# A minibinder for a DUF4268 domain

A tryptophan sat on a β-strand of the target, a DUF4268 domain-containing protein from a viral metagenome, with a methionine and several glutamates nearby. A 74-residue minibinder met this surface mainly through its second and third helices.

Target sequence: MNKTSKKDFDFFVAETSYWLVRLNLQDYGVVFVHMELESEKTQAWVEVSLKDKIATFGLSVDWDWMTPSNYYLSKSAFHECCELMLYKLHDSLTKFYSYKYVNEMRHEVIRTLESVLFEPYWNEKEKKRKRK

Starting binder: MKEFKKKLKEKVEEKIAEGEKDPDVDPKFLKYLRRAQYYLEQDGADAENFLRAALVSINRAYDFSPDDDPLGLR

This is the structural model for those sequences.
Amino acid sequence: MNKTSKKDFDFFVAETSYWLVRLNLQDYGVVFVHMELESEKTQAWVEVSLKDKIATFGLSVDWDWMTPSNYYLSKSAFHECCELMLYKLHDSLTKFYSYKYVNEMRHEVIRTLESVLFEPYWNEKEKKRKRK
Amino acid sequence: MKEFKKKLKEKVEEKIAEGEKDPDVDPKFLKYLRRAQYYLEQDGADAENFLRAALVSINRAYDFSPDDDPLGLR
Repeated sequence: MNKTSKKDFDFFVAETSYWLVRLNLQDYGVVFVHMELESEKTQAWVEVSLKDKIATFGLSVDWDWMTPSNYYLSKSAFHECCELMLYKLHDSLTKFYSYKYVNEMRHEVIRTLESVLFEPYWNEKEKKRKRK
Repeated sequence: MKEFKKKLKEKVEEKIAEGEKDPDVDPKFLKYLRRAQYYLEQDGADAENFLRAALVSINRAYDFSPDDDPLGLR
């Protein structure tokens, strides 16, 4: 079983904070938690009060079979920031469409954002680190 | 802080129990209240952060209630 450490959590927080600025989400208040959710198997999550403009970002302690590499920690942080960005749109659409349909469309958008924003960011970060 | 947290835990527990008996309750109302309860059970150095997270989850649960303030916090 792979577990995330305090160091992993600190890195997740730093990467989440970076992407909150990059995606123009800095007007949200944020809460960070590091724990295991018994009700869901997930690497990370986000939960938001749109009315109060506050979001909780969580990092799971238990990553099961997935190694909590810096790549996957950073990608998880980006993914949850995208979930926050799309939160109001998702909630609005589920009033008219099935949860499954809206969820599939949302993840299609997030996969595109990962390809065009996250992967180039990570590749540049890795190039700079390796040149040293 | 401890007295507020204690009262909040009691109210969340009460509303979960009421909702579990209500066939018309939105399952997401219960989902987010149960998550808040789970956060409120966390002690130690991070308890204050978990209290803040619980309040976020409670406010999220409000989105799935016909009552504007189901826990009487506003």

All structures and effects on binding were computed, not measured. Each variant was built on the best design so far and compared with it.

## The strands and their glutamates

The first variant changed binder arginine 52 to proline, serine 57 to methionine and arginine 74 to leucine. Predicted affinity worsened. Arg52 had rested against target Val31, Ser57 had hydrogen-bonded to target Glu47, and Arg74 had lain against target Lys51. No reliable pose emerged. Proline may have disrupted the third helix, but no replacement could be singled out.

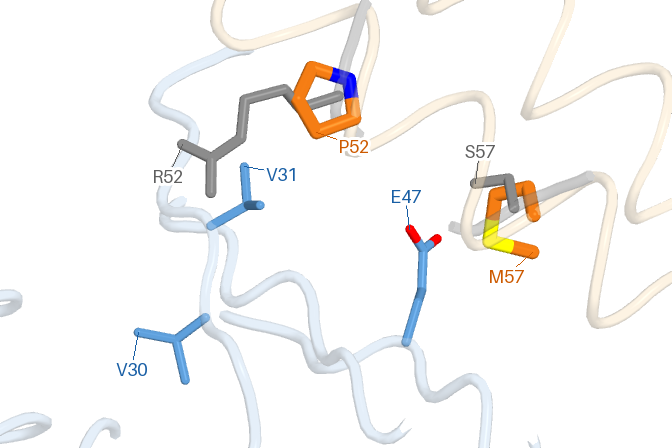
Binder arginine 52 to proline and serine 57 to methionine near target Val31 and Glu47, with old side chains gray, new ones orange and target residues blue. Dashes in these pictures mark polar contacts in a single prediction; the text counts only contacts that most of the models share.

Changing binder arginine 35 to lysine, arginine 52 to methionine and aspartate 68 to isoleucine greatly weakened the modelled interaction. Arg35, in the second helix, had formed salt bridges with target Glu40 and Glu47. Lysine kept the charge but lacked arginine's broad hydrogen-bonding tip, one possible reason the complex became uncertain.

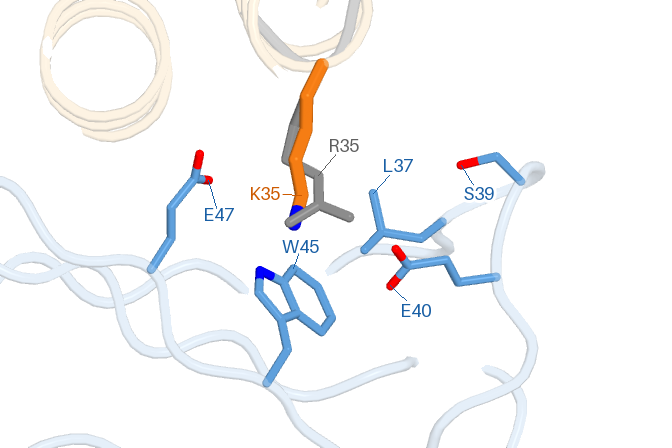
Binder arginine 35 to lysine near target Glu40, Trp45 and Glu47.

For this binder, tyrosine 38 to phenylalanine was predicted to be about neutral. The ring stayed against target Met35 but lost its contact with Glu38 and its hydrogen bond to the Glu36 backbone. The hydroxyl apparently contributed little, and tyrosine stayed.

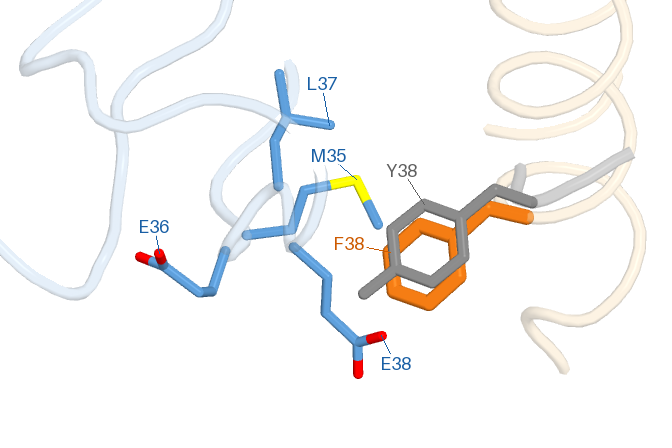
Binder tyrosine 38 to phenylalanine near target Met35, Glu36 and Glu38.

Relative to the best design so far, binder serine 57 to asparagine seemed to disfavor the modelled complex. Serine's hydrogen bond to target Glu47 gave way to an uncertain pose. Asparagine could also donate hydrogen bonds, so its extra bulk was a plausible cause.

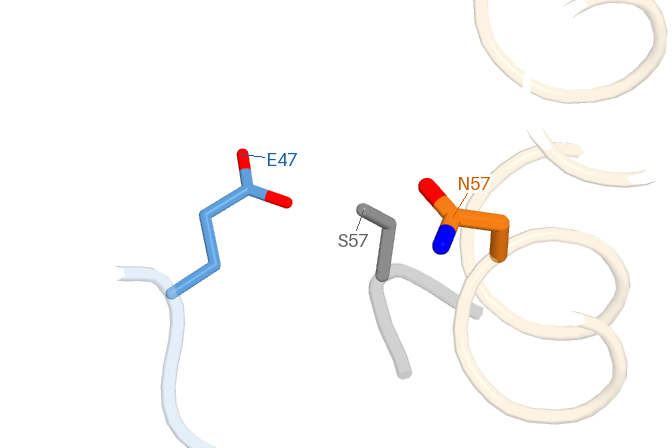
Binder serine 57 to asparagine beside target Glu47.

Next came binder lysine 31 to arginine, alanine 53 to glycine and arginine 74 to methionine. Predicted affinity fell sharply. Lys31 had paired with target Glu40, and Ala53 had grazed target Val31, Val33 and Thr56. The variant could not be placed reliably. Glycine may have loosened the helix, though it was not tested alone.

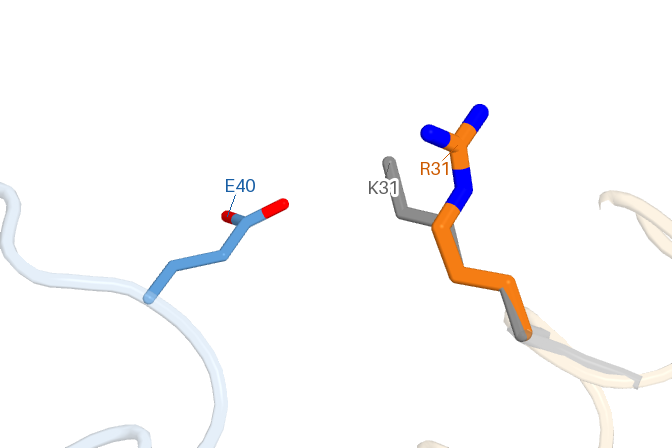
Binder lysine 31 to arginine near target Glu40, with the variant laid onto the earlier pose.

Binder serine 57 to alanine strengthened the predicted interaction. Alanine gave up the hydrogen bond and only brushed target Glu47, while binder Arg35 gained contact with target Leu37 and binder Ala53 settled against target Thr56. A small, helix-favoring residue probably allowed a closer fit. Ala57 was carried forward.

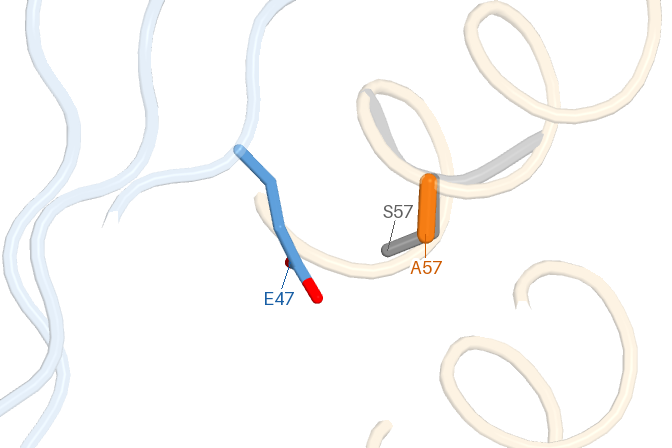
Binder serine 57 to alanine beside target Glu47.

## Across the binding face

For this binder, lysine 28 to arginine made little predicted difference. Lysine had grazed target Tyr99, and arginine found no lasting partner. The salt bridge from binder Lys31 to target Glu40 also vanished, suggesting it was dispensable. The replacement was not kept.

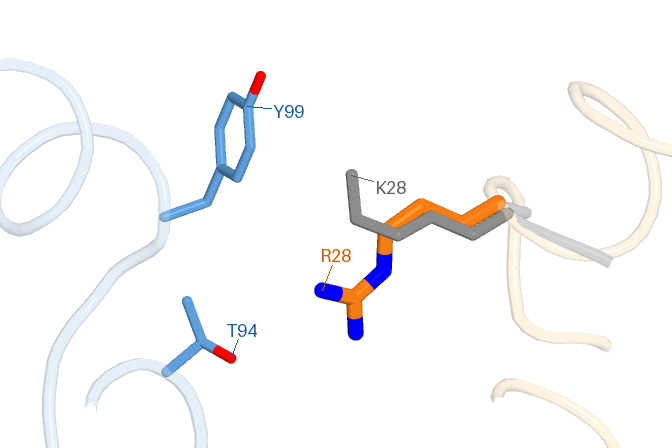
Binder lysine 28 to arginine near target Thr94 and Tyr99.

Binder lysine 31 to isoleucine, asparagine 49 to alanine and alanine 57 to asparagine together strongly disfavored the modelled complex. No dependable pose remained. The replacements removed the charge facing target Glu40, shortened a side chain near target Phe32, and repeated Asn57, which had already fared poorly alone.

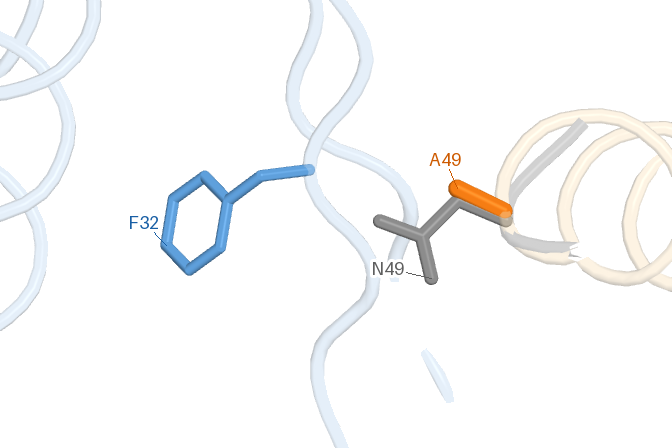
Binder asparagine 49 to alanine near target Phe32, with the variant laid onto the earlier pose.

The following variant took binder arginine 35 to methionine, tyrosine 39 to proline and arginine 60 to proline. Predicted affinity dropped steeply, leaving no credible pose. Besides Arg35's salt bridges, it removed the side chain hydrogen-bonding to target Trp45 and Glu47 (Tyr39) and the one holding target Tyr87 and Asp91 (Arg60). Proline in both contact helices probably compounded the damage.

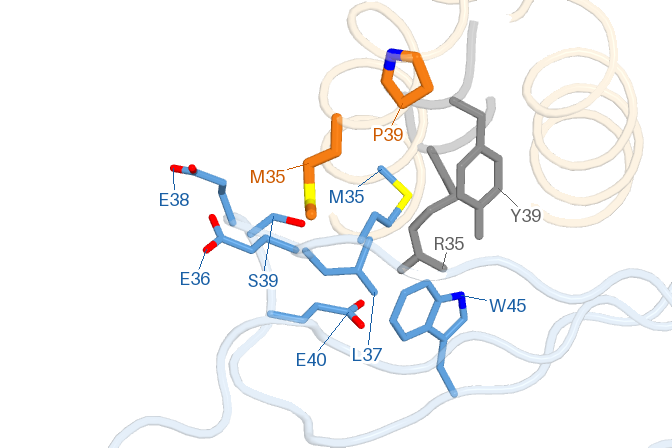
Binder arginine 35 to methionine and tyrosine 39 to proline near target Met35, Glu40 and Trp45, with the variant laid onto the earlier pose.

Binder tyrosine 32 to proline, asparagine 49 to histidine and arginine 52 to histidine weakened the computed interaction. The binder shifted, and position 32 lost target Glu47. Both histidines reached target Ile54, and His49 hydrogen-bonded to target Thr56. These gains apparently did not offset the losses, which included binder Arg35's bridge to target Glu40 and binder Tyr39's contact with target Met35.

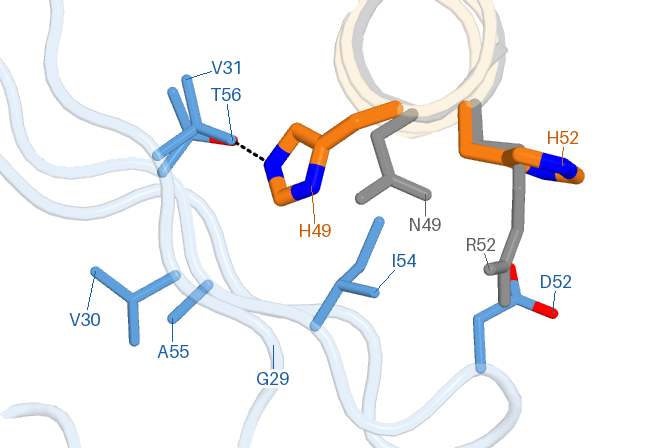
Binder asparagine 49 and arginine 52 to histidine near target Val31, Ile54 and Thr56, with the old binder laid onto the new pose.

## The charged positions

For this binder, tyrosine 38 to arginine was predicted to help binding. Arginine kept the contact with target Met35 and the hydrogen bond to the Glu36 backbone, though not the contact with Leu37. The contacts alone did not explain the gain; positive charge may have suited the acidic loop. Arg38 was carried forward.

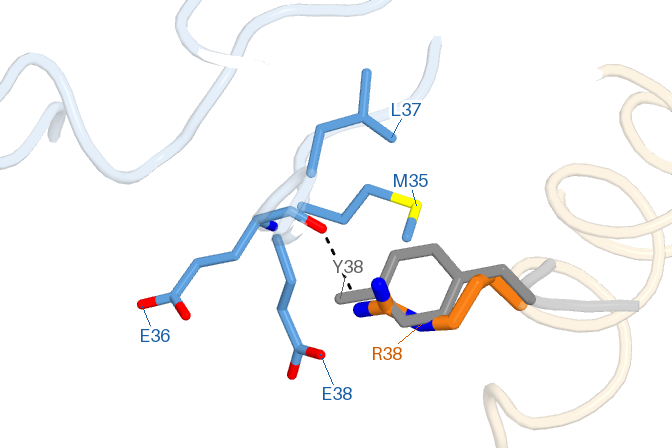
Binder tyrosine 38 to arginine near target Met35, Glu36, Leu37 and Glu38.

Relative to the best design so far, binder arginine 35 to glutamate strongly disfavored the predicted complex. No trustworthy pose was found. A negative charge where arginine had bridged target Glu40 and Glu47 probably turned attraction into repulsion.

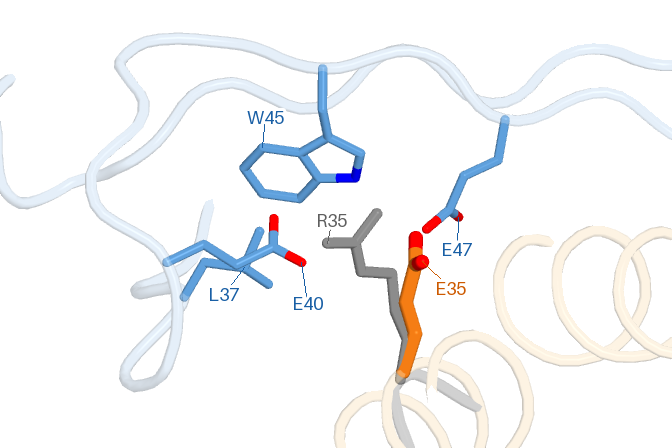
Binder arginine 35 to glutamate near target Glu40 and Glu47, with the variant laid onto the earlier pose.

Then came binder arginine 60 to lysine, in the third helix. Predicted affinity worsened greatly. Lysine still lay against target Tyr87 and hydrogen-bonded to it, but the salt bridge to target Asp91 disappeared, as did binder Lys31's to target Glu40. Arginine's longer, forked side chain seemed necessary to hold Tyr87 and Asp91 together.

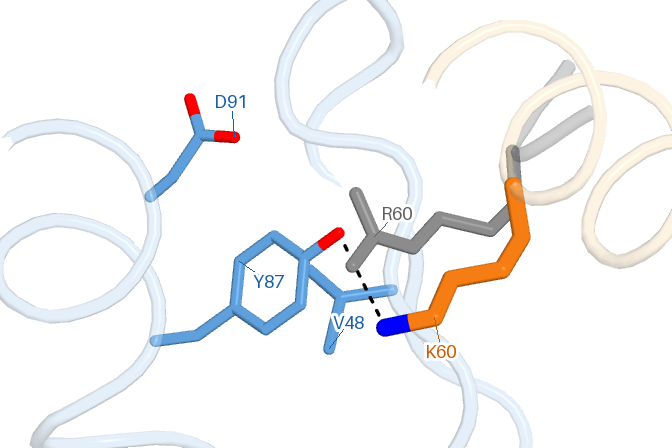
Binder arginine 60 to lysine near target Tyr87 and Asp91.

## The loops and strand edge

Binder glutamine 42 to tyrosine, alanine 57 to serine and asparagine 59 to aspartate weakened the modelled interaction. Tyr42 lost glutamine's light touch on target Met35, and Ser57 regained its hydrogen bond to target Glu47. Asp59 hydrogen-bonded to target Ser49 instead of Asp52, whose like charge stayed close. Undoing the favorable Ala57 may have contributed.

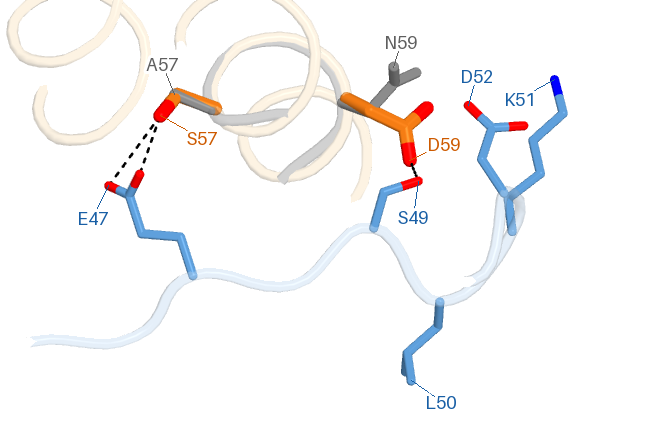
Binder asparagine 59 to aspartate and alanine 57 to serine near target Glu47, Ser49 and Asp52.

For this binder, lysine 28 to phenylalanine, phenylalanine 50 to tyrosine and asparagine 59 to aspartate were predicted to help binding. Phe28 lay against target Tyr99, as lysine had by then. Tyr50 kept its contacts with target Val33 and Met35 and added a hydrogen bond to the His34 backbone. Asp59 again bonded to target Ser49 and now formed a salt bridge with Lys51, perhaps offsetting nearby Asp52. Binder Arg35 also reached target Trp45. All three replacements were carried forward, their separate contributions unknown.

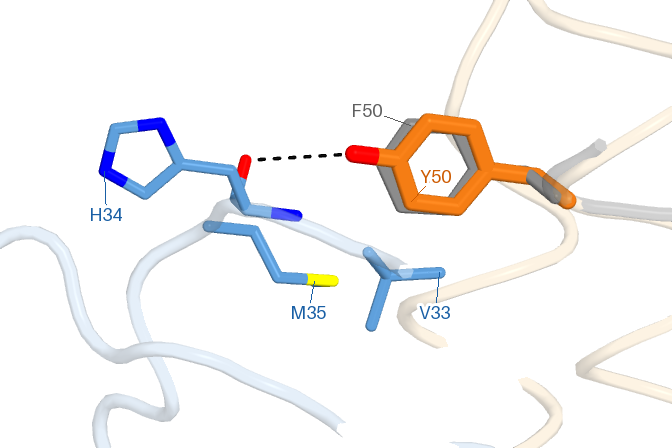
Binder phenylalanine 50 to tyrosine near target Val33, His34 and Met35.

Binder aspartate 68 to proline left the predicted complex about as favorable as before. Neither residue at this loop position made lasting contact with the target. Binder Arg35 lost touch with target Leu37 at no evident cost, and aspartate stayed.

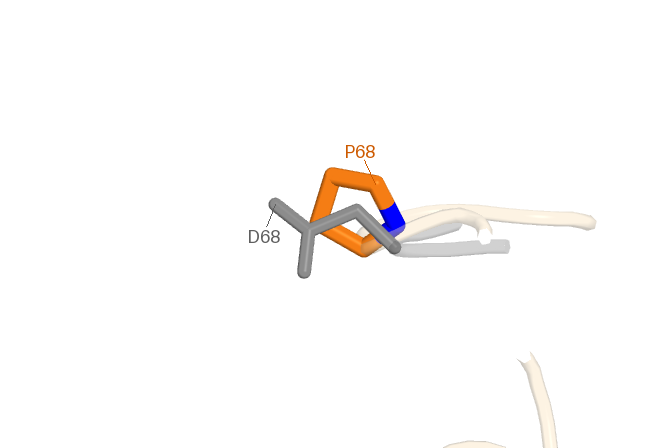
Binder aspartate 68 to proline, with no target residue close enough to draw.

Binder arginine 38 was next changed back to tyrosine. Predicted affinity declined. Tyrosine touched target Met35 but missed the Glu36 backbone, and binder Arg35 lost target Trp45. Since Phe38 had tolerated losing that backbone bond, the missing positive charge seemed the likelier explanation.

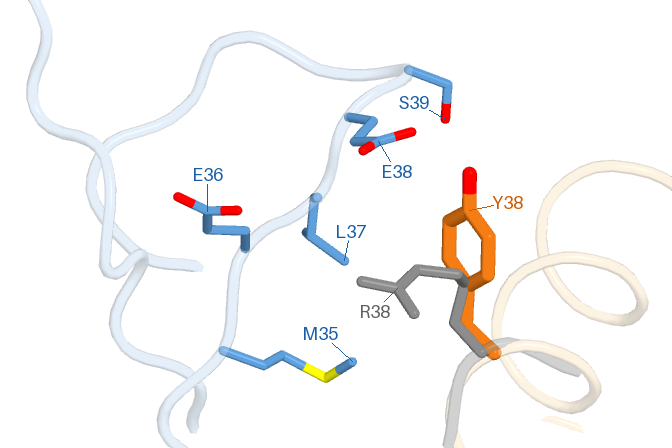
Binder arginine 38 to tyrosine near target Met35, Glu36 and Glu38.

Binder arginine 35 to tyrosine, arginine 38 to glutamine and arginine 52 to histidine weakened the computed interaction. Tyr35 hydrogen-bonded to target Glu40 but could form no salt bridges. Gln38 moved to target Leu37 and the Glu38 backbone, and His52 only skimmed target Val31. Neutral contacts apparently made poor substitutes for charge on this acidic surface.

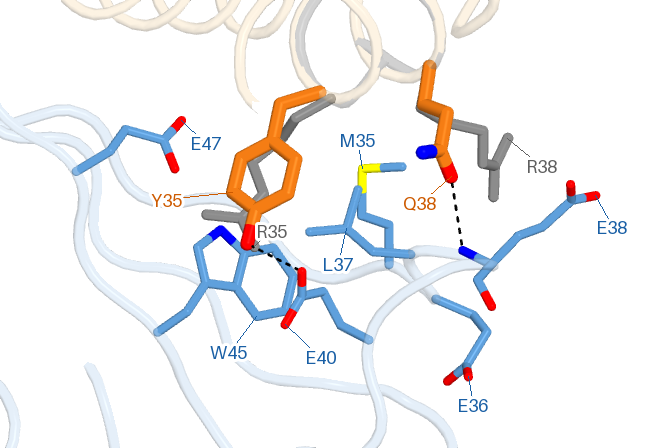
Binder arginine 35 to tyrosine and arginine 38 to glutamine near target Leu37, Glu38, Glu40 and Glu47.

## What the target favored

The best design overall carried Phe28, Arg38, Tyr50, Ala57 and Asp59. It was predicted to bind far better than the start, with a confidently modelled interface.

Final binder: MKEFKKKLKEKVEEKIAEGEKDPDVDPFFLKYLRRAQRYLEQDGADAENYLRAALVAIDRAYDFSPDDDPLGLR

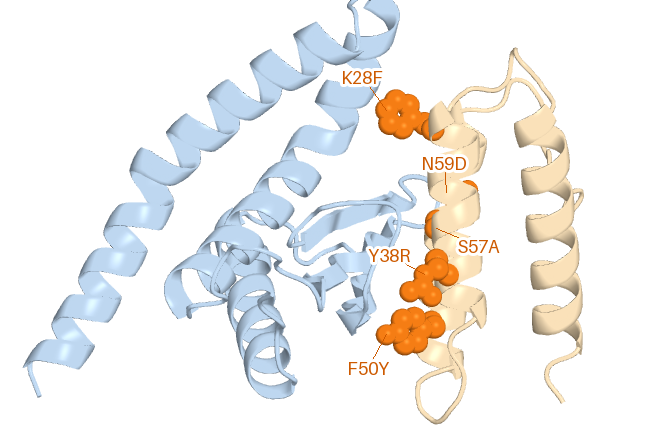
The final complex, with the target pale blue, the binder pale orange and side chains that differ from the start as orange spheres.

The predictions favored arginine at three binder positions: 35 against target Glu40 and Glu47, 60 against target Tyr87 and Asp91, and 38 beside the acidic loop. At binder position 57, facing target Glu47, they favored a small alanine over a hydrogen-bonding side chain.

Binder Tyr39 and Tyr50 covered target Val33 and Met35 while supplying hydrogen bonds, and binder Val56 gave nonpolar contact with target Val48 and Ile54, though none was tested alone. Binder Phe28, Tyr50 and Asp59 were supported only as a group.

The predictions argued against negative charge at binder position 35, lysine at 60, added bulk at 57 and, less directly, proline or glycine within the contact helices.